# Minibinder design against a Bursaphelenchus pepsin inhibitor-3-like repeated domain-containing protein

Target sequence: MSTTYSYFFASTVVLAVVTAQYYNAGSMTGIGCVITGDKLFSHGNYIRDLKEDEVKDLNKYREELTVFQKAIGEAYAQADIYNGTAAVLPTLPPRPTIPSFCTGNETTLYVLGSCTVQNHKVYVSGKFARELNDDEKDKLYEFNKKLAENQAYVAEAENETNSTMTETPVAPPEVPTLDFCTEF

Starting minibinder: MEELPIEFYIEYKDKLYLVDGIVVYYEETGESDIYVDYVLDENGNKLSEEETEKVMAEALDILP

Here is the predicted structure of the unmutated complex.
């Protein structure tokens, strides 16, 4: 009973705000970037202990996410008040940036069919199989580099007001295929 | 309840997709929900809502 109020508040807000983009994972555990007693876990794998500054960064992100969700609700409430003045859509704040220790080589999971890769380690059926060799690490680096270039190109094209976006939709460079799992 | 970031690549129809979002854990029920901020294809383009649902349905079946 002691946790009832927190549960009801969080459940109500979450369900109301993001039903179109939310997905029930059922009783899956350990998905995502999880902190337990200063230990960083990602997708069920222990990664390392967090530094004190990183714990502060995670708490800051949680606060920013709460503020963001509240700002979304307030923006829509204000739009309702001014609806008769042709205010069609509210201006929404940007989402908080994911903490860097949850998006780097250590934590990002690559689900590649018959195996997964995380922190330069290959896992088959949840069991460590091997590390990436130097050529495979280079290939992963090139993959991430080209994907980041593609993402930046698209983001710039979307944000430019003087853009000639219709003039030259140049196909981005092809991203290397990650073939780390072919032997499994 | 705990809200944490999540990021992963998942192979769907022989292509990789980047999923970014948050996961919400409900301690009392042991359940979790994934809130997707976006899914990007290899070209950096955001998927539509319909395309995102297809990729996420695959992801929820095969995530370790």
């Amino acid at each position: 009973m002691s946790t009832t109020y927190s549960y009801f508040f969080a459940s109500t807000v979450v369900l109301a705000v993001v039903t179109a983009q939310y997905y029930n994972a059922g009783s899956m555990t350990g998905i995502g970037c999880v902190i337990t007693g200063d230990k960083l876990f990602s997708h069920g794998n222990y990664i390392r202990d967090l530094k004190e500054d990183e714990v502060k960064d995670l708490n800051k992100y949680r606060e920013e996410l709460t503020v963001f969700q509240k700002a979304i609700g307030e923006a829509y409430a204000q739009a309702d008040i001014y609806n008769g003045t042709a205010a069609v859509l509210p201006t929404l704040p940007p989402r908080p940036t994911i903490p860097s220790f949850c998006t780097g080589n250590e934590t990002t999971l690559y689900v590649l069919g018959s195996c997964t890769v995380q922190n330069h380690k290959v896992y088959v059926s949840g069991k460590f199989a091997r590390e990436l060799n130097d050529d495979e690490k280079d290939k992963l680096y090139e993959f991430n580099k080209k994907l980041a270039e593609n993402q930046a190109y698209v983001a710039e094209a979307e944000n430019e007001t003087n853009s000639t976006m219709t003039e030259t939709p140049v196909a981005p460079p092809e991203v290397p295929t990650l073939d780390f799992c072919t032997e499994f | 309840m705990e809200e944490l970031p999540i990021e992963f690549y998942i192979e769907y129809k022989d292509k990789l997709y980047l999923v970014d979002g948050i996961v919400v854990y409900y301690e009392e029920t042991g359940e979790s929900d994934i809130y997707v901020d976006y899914v990007l294809d290899e070209n950096g383009n955001k998927l539509s809502e319909e395309e995102t649902e297809k990729v996420m349905a695959e992801a929820l079946d095969i995530l370790p």

All structures and binding effects described here were computed, and none was measured.

## The first half of strand 1

With E2F, predicted binding suffered, and the starting design remained the parent. Glu2, in the binder's first strand, had formed a salt bridge with target Arg62. Phenylalanine has no charge to offer in its place, and the candidate could not be placed reliably on the target. Loss of the ion pair was a plausible cause.

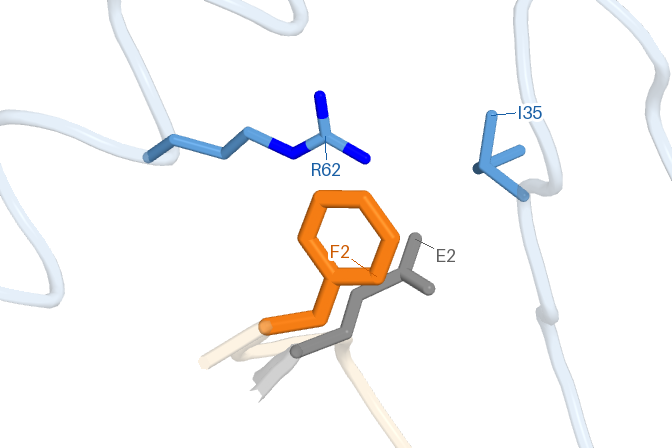
E2F beside target Ile35 and Arg62, with the old side chain in gray, the new one in orange and the target's residues in blue. Only one of the repeated predictions is pictured each time, with dashes for its possible hydrogen bonds; only those that persist from model to model count as bonds in the text.

The E7R candidate outperformed the parent in predicted binding and replaced it. Glu7 had rested against target Thr103 and hydrogen-bonded to Thr108, whereas Arg7 only grazed target Thr107, Thr108 and Leu109. Elsewhere, binder Ile22 met target Arg95 and binder Leu63 met target Met28, while binder Glu11 left target Leu112. The arginine's own contacts did not explain the gain.

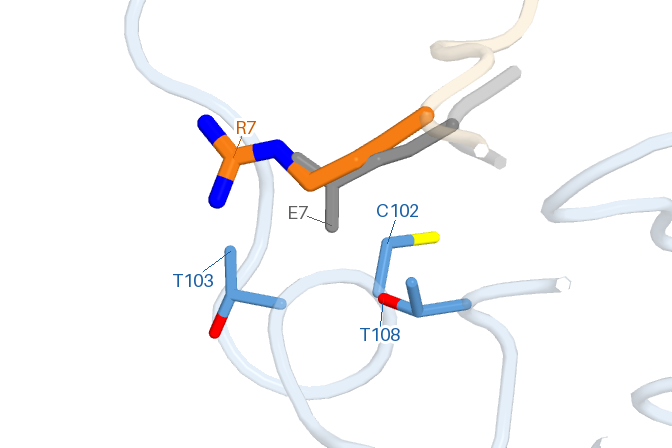
E7R with target Cys102, Thr103 and Thr108.

## Strand 2 and the helix

When L16Y/E53D was introduced, the computed verdict was improvement, and both mutations were carried forward. In strand 2, Tyr16 kept the leucine's contacts with target Leu112, Phe143 and Leu178 and added a hydrogen bond to the Leu178 backbone. In the helix, Glu53 had only brushed target Gln21 and Tyr23, but the shorter Asp53 hydrogen-bonded to both. Binder Glu49 also gained a backbone hydrogen bond to target Gln21. Adding polar bonds without giving up packing probably helped, though neither mutation was tested alone.

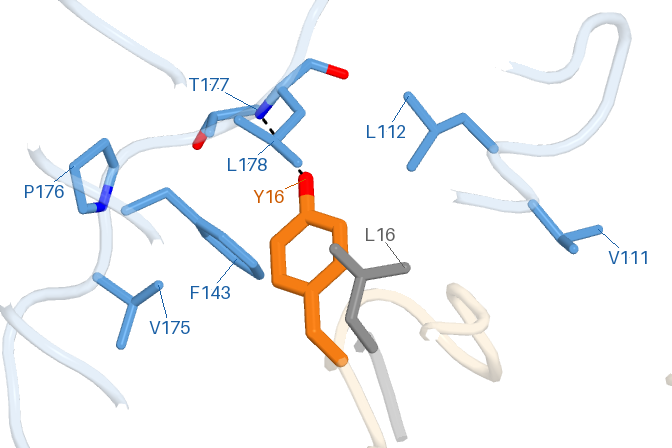
L16Y among target residues including Leu112, Phe143, Val175 and Leu178.

As for L60F, modelled binding was essentially unaffected, and the parent was kept. Leu60, late in the helix, had lain against target Tyr23 and Ala25. Phe60 held both and also reached Met28. Binder Asp33 gained a hydrogen bond to target Tyr22, while binder Pro5 lost contact with target Tyr61. The site seemed to accept a larger hydrophobic group without rewarding it.

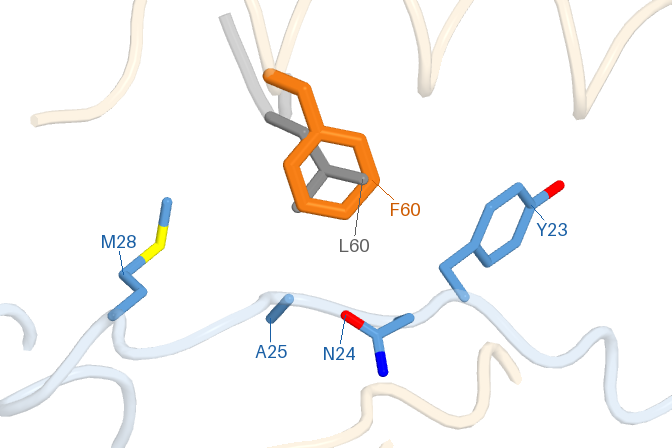
L60F with target Tyr23, Asn24, Ala25 and Met28.

## The sheet and the C-terminal end

The F8V/P64I candidate underperformed the parent in predicted binding and was set aside. In strand 1, Val8 still touched target Leu109, as Phe8 had. At the binder's C-terminus, Pro64 had also touched that leucine, but Ile64 lay against target Ala25 and Met28 instead. A smaller side chain at position 8 and a relocated tail may together have left target Leu109 less well covered.

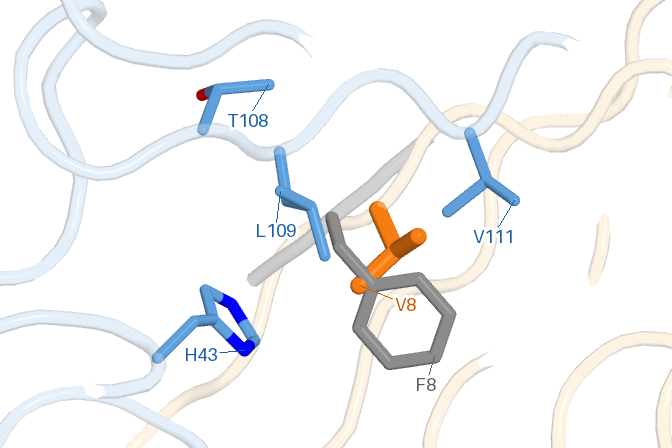
F8V with target His43, Thr108, Leu109 and Val111.

Introducing G21V/L60Y brought a large predicted impairment, so the parent stayed. Gly21 in strand 2 had been just within reach of target Ile98, and Leu60 had leaned on target Tyr23 and Ala25. Neither replacement made a consistent target contact. The binder shifted, separating its Leu4 from target Val34 and its Pro5 from target Cys33 and Cys102. Valine may have crowded a spot suited to glycine. Since phenylalanine had been tolerated at position 60, any harm from tyrosine more likely came from its hydroxyl than its ring.

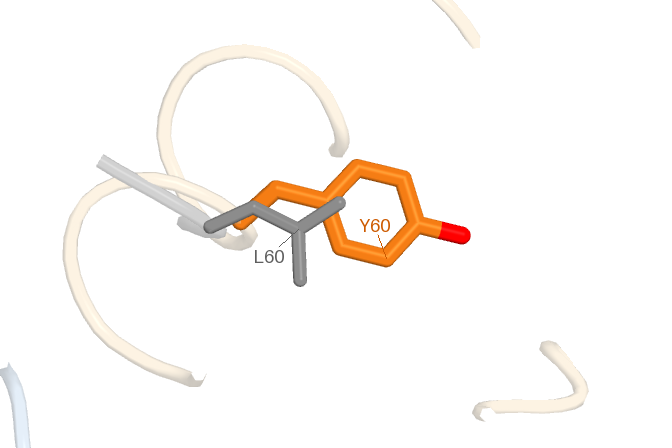
L60Y, with the parent laid onto the candidate's pose.

With F8L/Y9V, predicted binding improved, and this candidate became the parent. Leu8 kept the contact with target Leu109. Val9 retained the tyrosine's backbone hydrogen bonds to target Leu109 and Val111 and its packing against Thr108, Tyr110 and Phe143, but no longer reached Leu147. Binder Pro5 gained contact with target Pro99, binder Ile62 met target Gly113, and binder Glu31 hydrogen-bonded to target Asn24. Valine favors strand geometry and leucine is more adaptable than a rigid ring, so the pair may have helped the binder settle, although their contributions could not be separated.

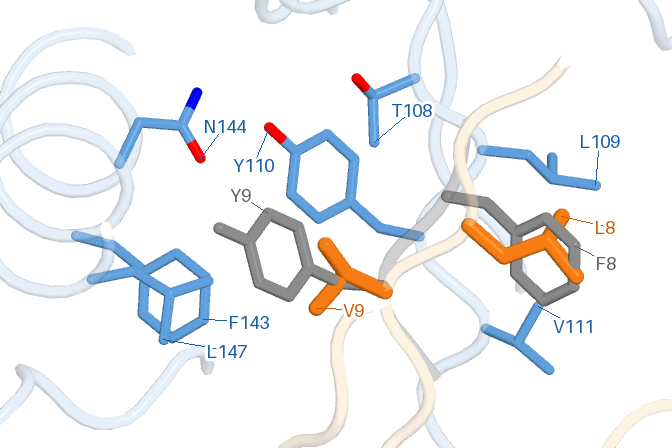
F8L/Y9V with target Thr108 to Val111, Phe143, Asn144 and Leu147.

## The helix, the loops and strand 1

In modelled binding, the E49P candidate paralleled the parent and was not adopted. Pro49 preserved the backbone hydrogen bond to target Gln21 but lost the glutamate's packing against it. Proline is often tolerated near the start of a helix, and the glutamate side chain apparently contributed little.

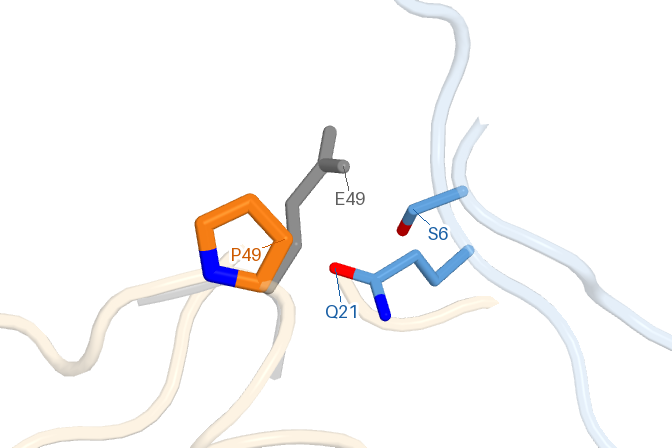
E49P with target Ser6 and Gln21.

When L8F/G44E was introduced, predicted binding fell sharply, and the pair was dropped. Phe8 touched target Leu109 just as Leu8 had. In the loop before the helix, Gly44 had skimmed target Gln151, whereas Glu44 lay against target Asn150 and Tyr153. The binder moved, and its Glu3 formed a salt bridge with target Arg95, but its Pro5 lost target Tyr61 and Pro99 and its Ile6 lost target Ile31. Earlier parents had accommodated Phe8, so removing a flexible loop glycine was a possible cause, though not an isolated one.

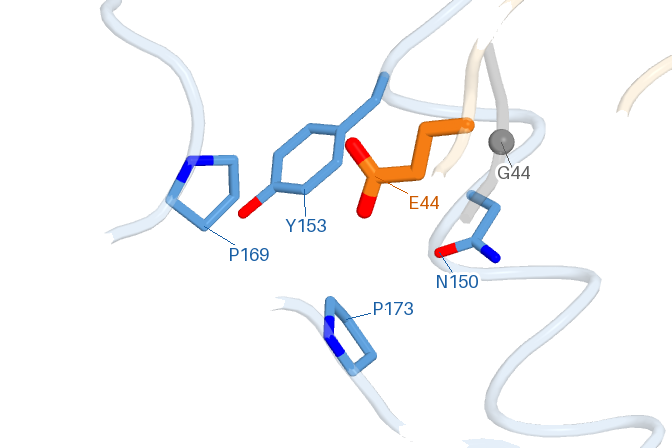
G44E with target Asn150, Tyr153, Pro169 and Pro173, with the parent laid onto the candidate's pose.

In the case of E11G/P64S, computed binding was about the same, and the parent stood. Gly11 kept strand 1's backbone hydrogen bond to target Val111 while giving up the glutamate's contact with Leu112. Pro64 had rested on target Met28 and Gly126 in this parent, but Ser64 found no lasting partner. Binder Ile22 picked up contact with target Arg95. Neither of the original side chains appeared essential.

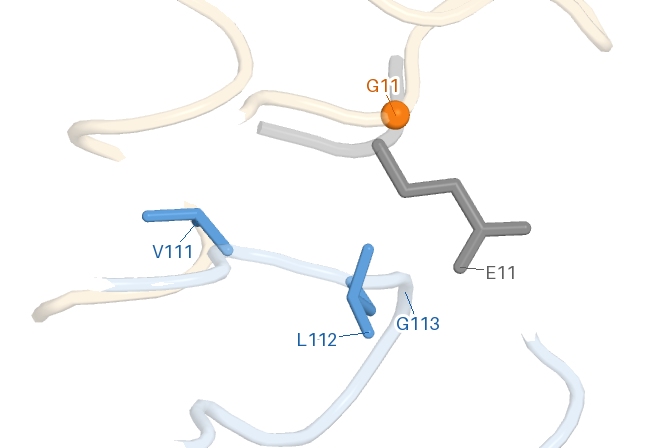
E11G with target Val111, Leu112 and Gly113.

The E49P/T52I candidate roughly matched the parent's predicted binding and was not carried forward. Pro49 again kept only the backbone hydrogen bond to target Gln21. A turn further along the helix, Thr52 had touched that glutamine, and Ile52 extended to target Tyr23 as well. The added nonpolar contact brought no evident benefit.

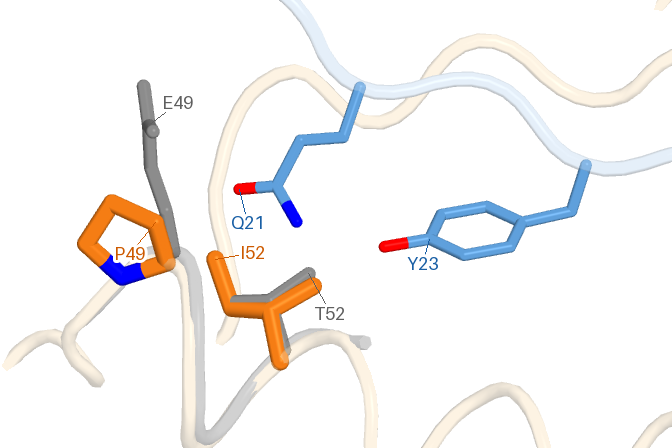
E49P/T52I with target Gln21 and Tyr23.

With E11V/E49L in place, the modelled verdict was no appreciable change, leaving the same parent. Val11 reproduced the glutamate's backbone bond to target Val111 and its contact with Leu112. Leu49 lay against target Gln21 but lacked the backbone hydrogen bond. Binder Thr52 also lost that glutamine, while binder Leu63 reached target Val111. This suggested that neither position 11 nor 49 needed a negative charge.

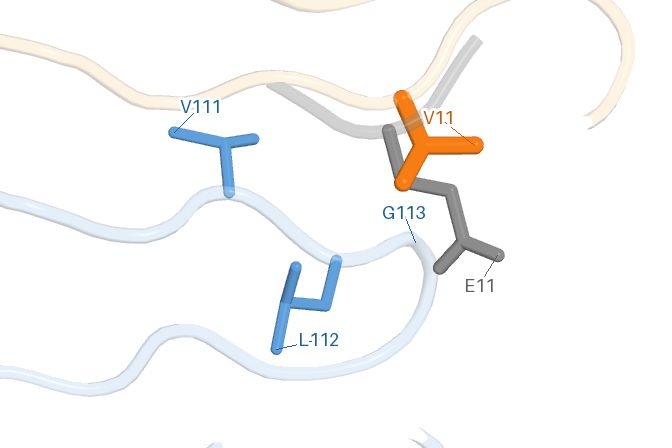
E11V with target Val111, Leu112 and Gly113.

## Backbone pairing and its surroundings

As for P5W/E31Y, predicted binding was little changed, and the parent was retained. Trp5 kept the proline's backbone bond to target Cys33 and its packing against Tyr61, Ile98, Pro99 and Cys102, and added Thr97. In strand 3, Glu31 had hydrogen-bonded to target Asn24 and rested on Gly26, whereas Tyr31 only grazed Gly26.

The pose shifted as well. Binder Met1 met target Val34, and binder Glu2 and Glu3 bonded to the backbones of target Ile35 and Gly30, respectively. In exchange, binder Glu3, Leu4 and Ile6 lost their respective contacts with target Gln69, Val34 and Gly32. Gains and losses may have cancelled.

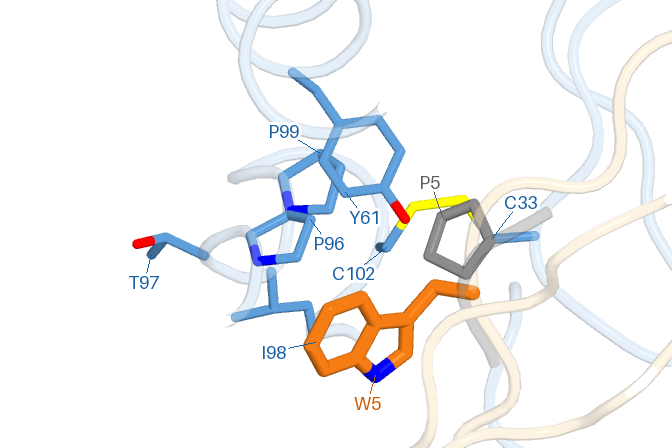
P5W with target Cys33, Tyr61, Pro96 to Pro99 and Cys102.

The V9P/L60E candidate fell far below the parent in predicted binding and was discarded. Val9 had paired with the backbone of target Leu109 and Val111, and Leu60 had covered target Tyr23 and Ala25. No dependable pose emerged, so any explanation rested on chemistry. Proline lacks the amide hydrogen used in strand pairing, and glutamate would put a charge against a largely nonpolar patch. Either or both could have been responsible.

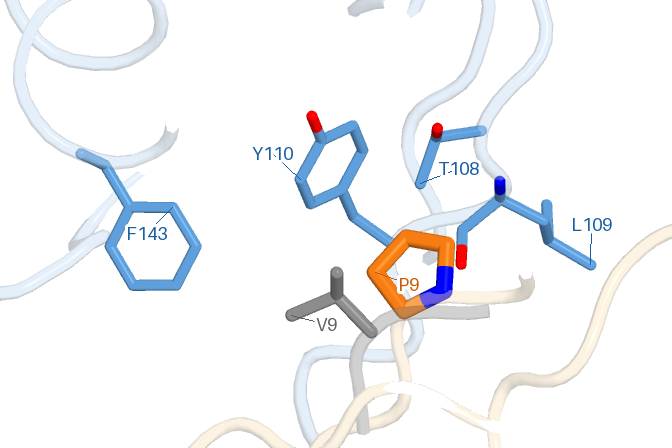
V9P laid onto the parent's pose, with target Thr108, Leu109, Tyr110 and Phe143.

When V9Y/I22T was introduced, computed binding stayed about level, and neither mutation was kept. Tyr9 made the same backbone bonds and packing contacts as Val9, plus a hydrogen bond to target Gln151. In strand 2, Ile22 had lightly touched target Tyr61 and Arg95, whereas Thr22 hydrogen-bonded to Arg95. Binder Glu42 traded target Val175 for Leu147, and binder Tyr16 lost target Thr177. The new hydrogen bonds gave no net gain, perhaps because they replaced bonds to water.

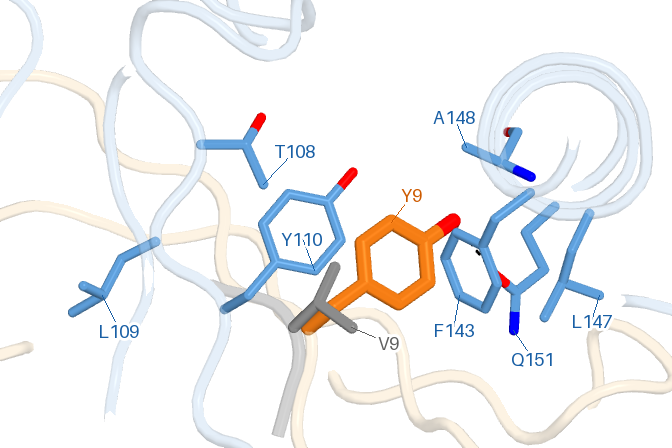
V9Y among target residues including Thr108, Tyr110, Phe143, Leu147 and Gln151.

## The whole interface

The best design overall was the F8L/Y9V candidate, which carried E7R/F8L/Y9V/L16Y/E53D relative to the start. Its predicted binding was far better than the starting design's, and its interface was modelled with confidence.

Final sequence: MEELPIRLVIEYKDKYYLVDGIVVYYEETGESDIYVDYVLDENGNKLSEEETDKVMAEALDILP

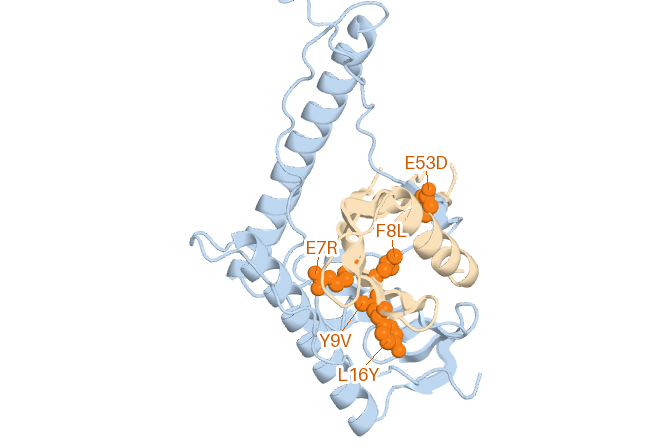
The whole final complex, with the target in pale blue, the binder in pale orange and the side chains that differ from the start as orange spheres.

## What the target wants from a binder

The predictions favored backbone pairing along two binder strands. In strand 1, Pro5 paired with target Cys33, and Arg7, Val9 and Glu11 with target Leu109 and Val111. In strand 3, Ser32, Ile34 and Val36 paired with the target stretch from Gln21 to Gly26, next to a salt bridge between binder Asp37 and target Arg95. These strand 3 positions were never varied.

Among binder side chains, the predictions preferred arginine to glutamate at position 7, the only gain traced to a single mutation. They favored leucine at 8 together with valine at 9, although tyrosine also fitted at 9. They also favored tyrosine at 16, combining hydrophobic packing with a hydrogen bond, together with a short carboxylate at 53 facing target Gln21 and Tyr23. Position 60 suited nonpolar leucine or phenylalanine, while 11, 49 and 52 tolerated the substitutions tried.

The predictions argued against replacing the acid at position 2 with phenylalanine. Other warnings came only from pairs: valine at 8 with isoleucine at 64 and, more strongly, proline at 9 with a charge at 60, and both pairs that replaced binder Gly21 or Gly44. Extra contacts alone often left modelled binding unchanged, while the largest predicted losses came with a shifted or unresolved pose.